Designing an antibody for the polar face of a DUF4145 protein

A helical surface rich in lysine, glutamine and asparagine poses an awkward chemical problem. Water already satisfies these side chains, so a binder must replace the hydrogen bonds it displaces while finding what nonpolar contact it can. Our target, a DUF4145 domain-containing protein from Candidatus Berkelbacteria, presents just such a site.

Target sequence: MKKKSREIEVFDMIVGGIGRIFSRPFQKIFSSGKKISWQEVEDEFRRLDGIMRLGGEAHFRQAVIEADNFLDKVLKSRGALGKTLGERLKNIEKKFNQVGYQSAWNGHKLRNRIVHEHQFELLSREAQKALSNLKNAIKDLV

The binder is an antibody Fv, made of heavy chain (HC) and light chain (LC) variable domains.

Starting design: VH: EVQLQQSGPELVKPGASVKISCKASGYTSTDHYMNWVKQSHGKSLEWIGNISRYRGRISYNQKFKGKATLTVDKSSTTAYMELRSLTSEDSAVYYCTRVEIGELYPAYWGQGTTLTVSS VL: DIVMTQSHKFMSTSVGDRVSITCKASQDVSFFLAWYQQKPGQSPKLLIYSADSRATGVPDRFTGSGSGTDFTFTISSVQAEDLAVYYCQQLRSNPLTFGGGTKLEIK

Folding the sequences together gives this model.
Amino acid sequence: MKKKSREIEVFDMIVGGIGRIFSRPFQKIFSSGKKISWQEVEDEFRRLDGIMRLGGEAHFRQAVIEADNFLDKVLKSRGALGKTLGERLKNIEKKFNQVGYQSAWNGHKLRNRIVHEHQFELLSREAQKALSNLKNAIKDLV
Amino acid sequence: EVQLQQSGPELVKPGASVKISCKASGYTSTDHYMNWVKQSHGKSLEWIGNISRYRGRISYNQKFKGKATLTVDKSSTTAYMELRSLTSEDSAVYYCTRVEIGELYPAYWGQGTTLTVSS
Amino acid sequence: DIVMTQSHKFMSTSVGDRVSITCKASQDVSFFLAWYQQKPGQSPKLLIYSADSRATGVPDRFTGSGSGTDFTFTISSVQAEDLAVYYCQQLRSNPLTFGGGTKLEIK
């Protein structure tokens, strides 16, 4: 099976705030041309914190999943290539500080447990730590 | 299950170099970082740096740049630390530690390698 | 470099006592903090990671708390085998610095 275009890959992801620049020939380097502003990062972090403040496991799950999605948006904006977030992390490893890279994987691993393990119970403290890790990783890239 | 076996104690003269090995055994299917830590007698622990197992990415504590060189052998589970231009200040116990990608915290420690630099 | 300070180099206690060891970071390290036990002649052993999570196989009497800059490690009922030096380490940013250690002595 050959590699899908970047436009198809983006449609397979939950991404907040991304612009519509796909499907045009001149956009073949889509992920390398636009950076996420610090203001956009602050706005998203505030939104995620608001979700956490609502409380309850469903909101903890939502916050972690949406933080993971935002990390992936940032990875793409920094030119990371790959079919999955994990592949994009490996592709762009050198642009992270080592601690930031570890933080990205730590948070993403919890997100994977959330979506793949039906009986996994997500506690507030675990969600807070995962959110802190994902934020740390995002800051390292912006 | 992961066990780290370090090379044995070293007695060396000032100005020499030494290469300490750290071999992992057990399950190794995931990428990881091998960290190195120095413990001088009567002193705290100092982080020297780390190296990733498969990608070879290295980070050093600036204090140890030029003193320590970290490498890995791709054909084995062995990581190495070379210390050069040895002085009495390099006499210490040296540990390797293994950290899985995404875990951040060193759960696995080697037994330590005692280095004595005798003038 | 982030400086990790353990204010007491020595603490003396008796079996059954509650002991708390403190660690202060010079900058915010969030939850990126570990506690280690080093018994005489042994390698350090990870007891607490992520400020307050017990490592596998670590007894319930060992707990950690705190975030940011102020951290506490507590042994709820000291046992004879807890004679060791206890170190904190920040894992927020390189270089990954350790505290100076606190030696726990059992009367």

Numbering runs sequentially along each chain rather than following an antibody scheme. The structures and binding effects here are model predictions, so experiments might show something different. Each round makes one swap in the current lead, the best design so far.

Problem, round 1: In which direction, if any, does LC L96Y move binding?

Solution: No real change is predicted, and the starting design stays. This CDR-L3 leucine only grazes target V99, whereas tyrosine rests against it. Elsewhere, HC R57 gains a salt bridge to target E93 and HC R55 loses its hydrogen bond to the target K90 backbone. The gains and the loss may simply offset each other.

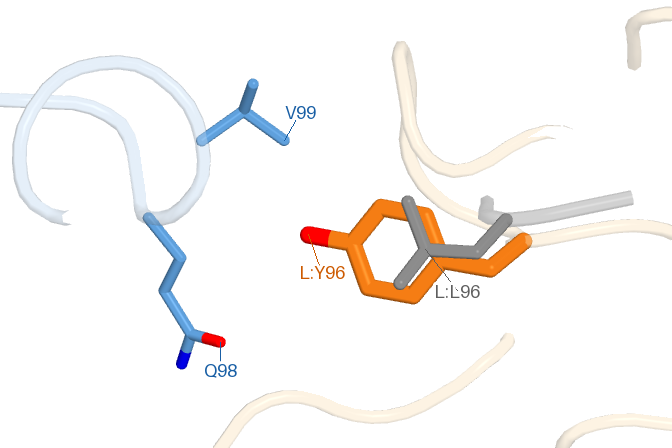
LC L96Y beside target Q98 and V99, with the old side chain in gray, the new one in orange and target residues in blue. These views use one predicted model apiece and draw its polar contacts as dashes; the description keeps to bonds found in a majority of the models.

Problem, round 2: Does HC R55N strengthen, weaken or preserve binding?

Solution: It preserves it, by this estimate, so the lead is unchanged. The CDR-H2 arginine forms a salt bridge with target E93 and hydrogen bonds to the target K90 backbone. Asparagine just hydrogen bonds to E93, suggesting that a neutral polar partner is enough here.

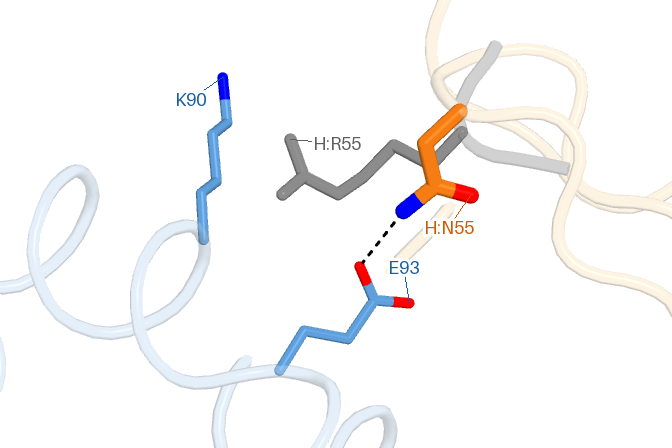
HC R55N with target K90 and E93.

Problem, round 3: HC Y33R, keep or toss?

Solution: Toss; predicted binding worsens sharply. The CDR-H1 tyrosine hydrogen bonds to target E93 and lies against target Q98 and Q102. Arginine retains the packing but loses the bond. HC G102 and LC S30 also lose hydrogen bonds to target Q102 and S132, respectively, and HC L104 loses its packing against target N106. A positive charge may be costly to shield from water in this spot.

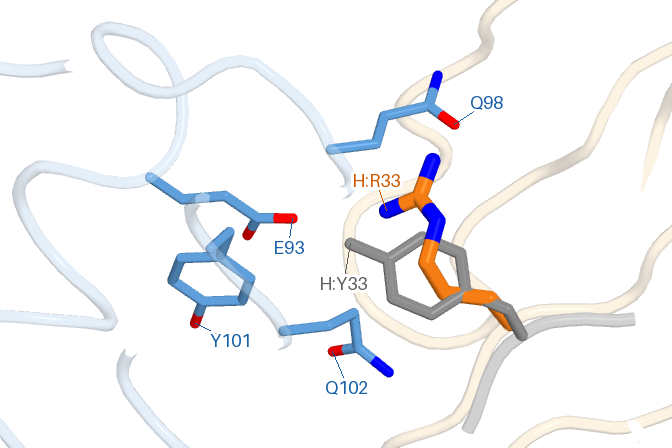
HC Y33R with target E93, Q98, Y101 and Q102.

Problem, round 4: Which binds more strongly, HC Y33L or the current lead?

Solution: Neither; they look equivalent in the model, and tyrosine stays. Leucine keeps the contact with target Q102 while giving up those with E93 and Q98. The tyrosine's hydrogen bond thus seems dispensable, which points toward arginine's charge as the trouble in round 3.

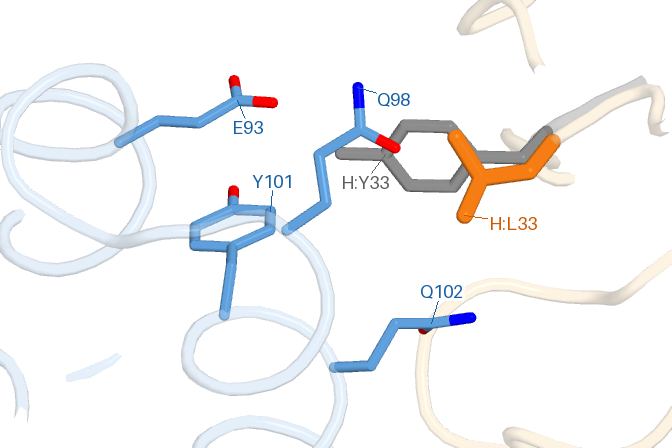
HC Y33L with target E93, Q98, Y101 and Q102.

Problem, round 5: Is HC Y33K a good idea or a bad one?

Solution: A bad one; computed binding drops steeply. The model cannot place this variant reliably, so we cannot say what replaces the tyrosine's contacts. Still, the outcome fits the inference that this position dislikes a long, positively charged side chain, even with target E93 nearby.

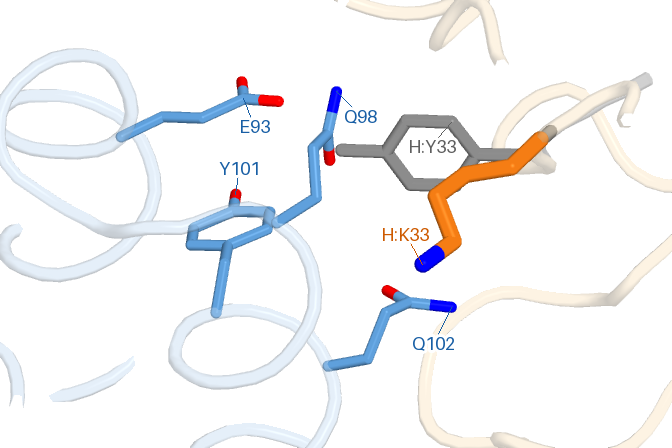
HC Y33K with target E93, Q98, Y101 and Q102.

Problem, round 6: How does HC G102S fare against the current lead?

Solution: It is predicted to fare much worse. The backbone of this CDR-H3 glycine hydrogen bonds to target Q102 and N106. Serine loses those bonds and only brushes target W105, N106 and K109. Nearby, HC I101 loses its backbone bond to K109, and HC L104 its packing against N106. Glycine probably allows a close approach or loop shape that even a small side chain disturbs.

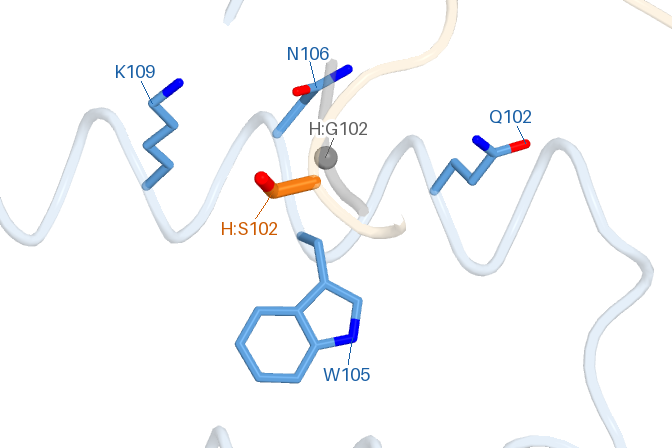
HC G102S with target Q102, W105, N106 and K109.

Problem, round 7: Which way, if any, does binding shift with LC S30Q?

Solution: Upward: predicted binding improves, and this variant becomes the current lead. The CDR-L1 serine hydrogen bonds to target S132, while the longer glutamine reaches target N136, a helical turn away. LC R92 gives up its own bond to N136, and LC N94 gains one to target Q98. Amides both donate and accept hydrogen bonds, so glutamine may suit asparagine well, though the changes elsewhere could also contribute.

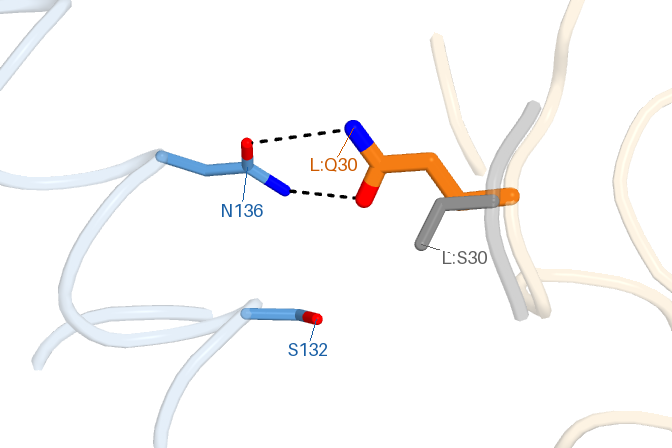
LC S30Q with target S132 and N136.

Problem, round 8: Is LC S50P likely to strengthen, weaken or preserve binding?

Solution: It weakens it greatly, by this estimate. The contacts do not explain why: at this CDR-L2 position, serine and proline alike lie against target K129 and hydrogen bond to it through the backbone. Proline's rigid ring might strain the loop, but that is a guess.

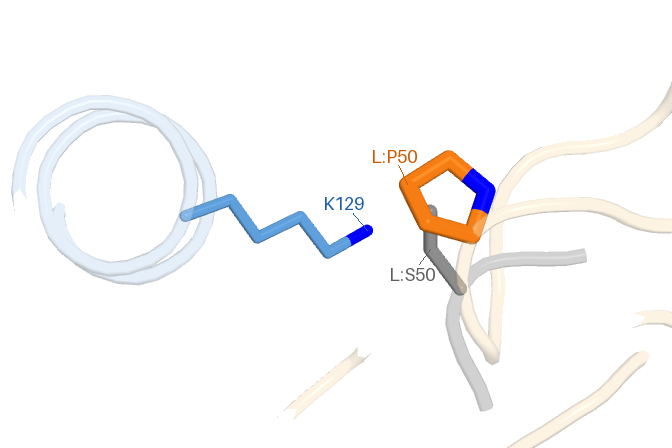
LC S50P with target K129.

Problem, round 9: Keep or toss LC F31I?

Solution: Toss; modelled binding is far worse. The CDR-L1 phenylalanine spans target K129 and S132, whereas isoleucine meets only K129. The hydrogen bonds gained in round 7 also disappear, while LC F32 moves against target N136 and LC R92 bonds to it again. The flat ring may both cover the helix and position its neighbours in a way that a branched side chain cannot.

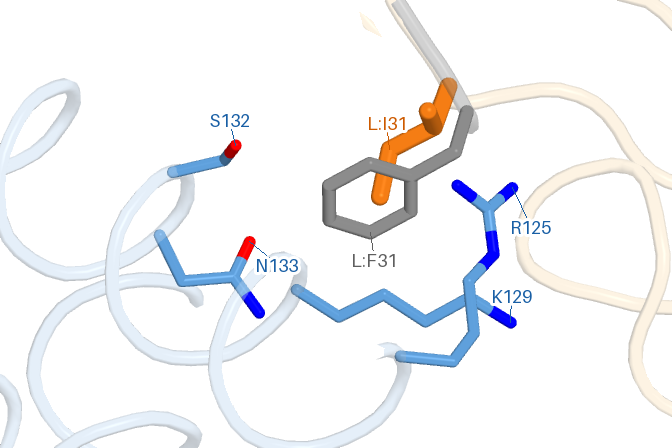
LC F31I with target R125, K129, S132 and N133.

Problem, round 10: Between HC Y33F and the current lead, which is the stronger binder?

Solution: Neither; the predictions are about level, so tyrosine remains. Removing the hydroxyl costs the bond to target E93, but the ring still sits against target Q98 and Q102, and the HC E103 backbone gains a bond to Q102. Taken together, the swaps here suggest that uncharged, hydrophobic bulk is what matters.

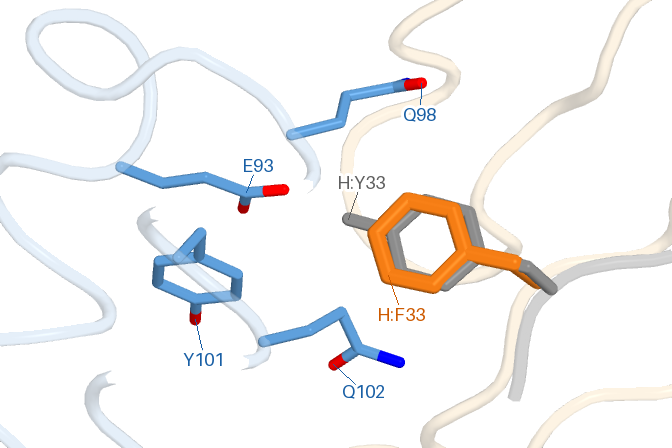
HC Y33F with target E93, Q98, Y101 and Q102.

Problem, round 11: HC S59Y, good idea or bad idea?

Solution: Neither, really. Predicted binding holds steady, and the swap is not carried forward. In CDR-H2, serine's hydrogen bond to target Q98 gives way to ring packing. HC R57 loses its bonds to the backbone of target E93 and F96 and settles against target K94, another positive residue. The added packing may be cancelled by lost bonds and charge repulsion.

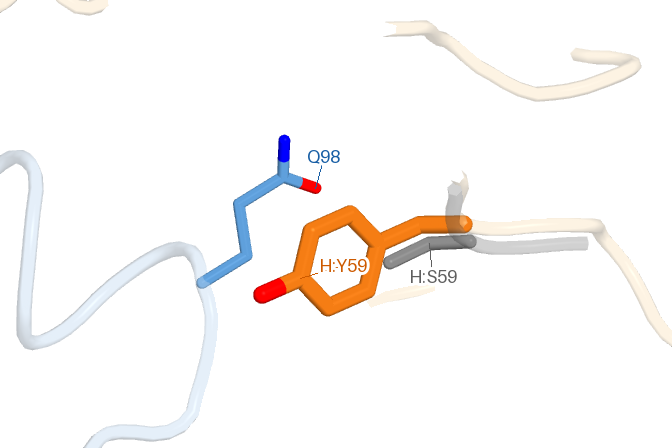
HC S59Y with target Q98.

Problem, round 12: How does HC I101Y compare with the current lead?

Solution: It fares far worse in the prediction. The CDR-H3 isoleucine rests against target W105, with its backbone bonded to target K109. Tyrosine touches target K90, Y101 and W105 and hydrogen bonds to the aromatic pair, while HC E103 gains a salt bridge to K109. Yet the backbone bond to K109 goes, as do HC L104's packing against target N106 and the bonds from HC S59 and LC N94 to target Q98. The larger ring seems to win local contacts at the expense of the overall fit.

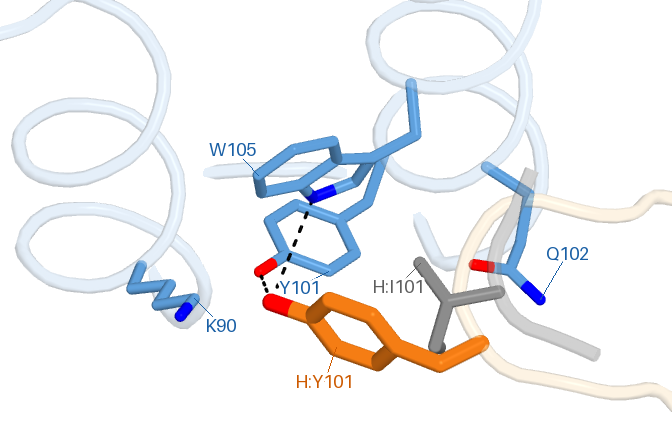
HC I101Y with target K90, Y101, Q102 and W105.

Problem, round 13: Does LC N94L move binding up, down or not at all?

Solution: The model shows no clear shift, so asparagine stays. This CDR-L3 swap trades a hydrogen bond to target Q98 for packing against Q98 and V99. Where a polar and a nonpolar residue sit side by side, either kind of contact apparently serves.

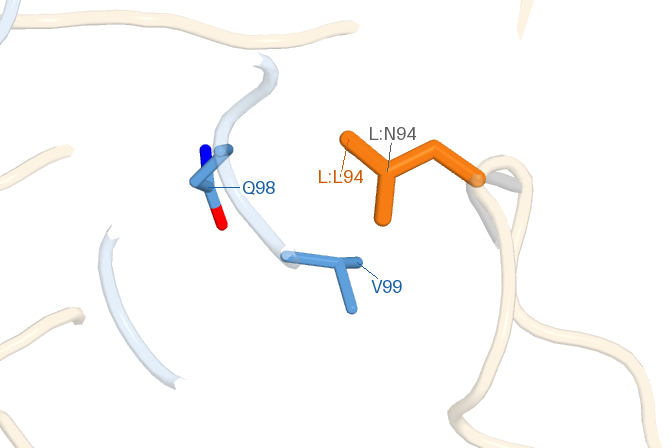
LC N94L with target Q98 and V99.

Problem, round 14: Would HC L104H strengthen, weaken or preserve binding?

Solution: It strengthens it, by this estimate, and becomes the current lead. The CDR-H3 leucine lies against target Q102 and N106. Histidine lies against target Q102 and S103 and hydrogen bonds to target N133, while the HC E103 backbone gains a bond to Q102. A ring that can both pack and hydrogen bond plausibly suits this polar patch better than a hydrocarbon does.

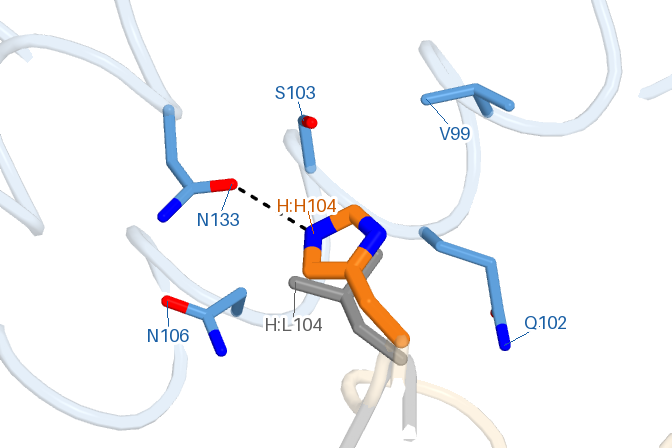
HC L104H with target V99, Q102, S103, N106 and N133.

The best design overall carries LC S30Q/HC L104H. It is predicted to bind far better than the starting design, and its interface is modelled with confidence.

Final design: VH: EVQLQQSGPELVKPGASVKISCKASGYTSTDHYMNWVKQSHGKSLEWIGNISRYRGRISYNQKFKGKATLTVDKSSTTAYMELRSLTSEDSAVYYCTRVEIGEHYPAYWGQGTTLTVSS VL: DIVMTQSHKFMSTSVGDRVSITCKASQDVQFFLAWYQQKPGQSPKLLIYSADSRATGVPDRFTGSGSGTDFTFTISSVQAEDLAVYYCQQLRSNPLTFGGGTKLEIK

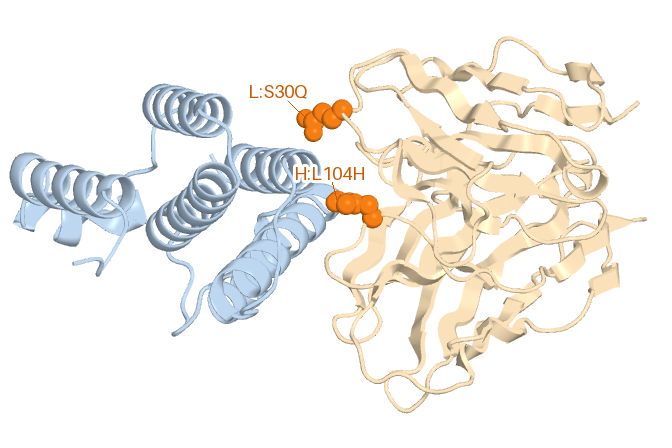
The final complex, with the target in pale blue, the binder in pale orange and the side chains changed by LC S30Q/HC L104H as orange spheres.

So what does this target want? The predictions favor a closely fitted CDR-H3 whose backbone bonds to target Q102, N106 and K109, with isoleucine at HC 101 against target W105 and glycine at HC 102. They also favor polar side chains that reach the target's asparagines: histidine at HC 104 for N133 and glutamine at LC 30 for N136. LC 31 does best with its aromatic ring across target K129 and S132, and HC 33 with an uncharged, bulky residue against target Q102, whether tyrosine, phenylalanine or leucine.

HC 55, HC 59, LC 94 and LC 96 accept the alternatives tried, with little predicted effect. The changes to avoid, by these predictions, are a positive charge at HC 33, tyrosine's bulk at HC 101, even a small side chain like serine at HC 102, proline at LC 50 and loss of the ring at LC 31.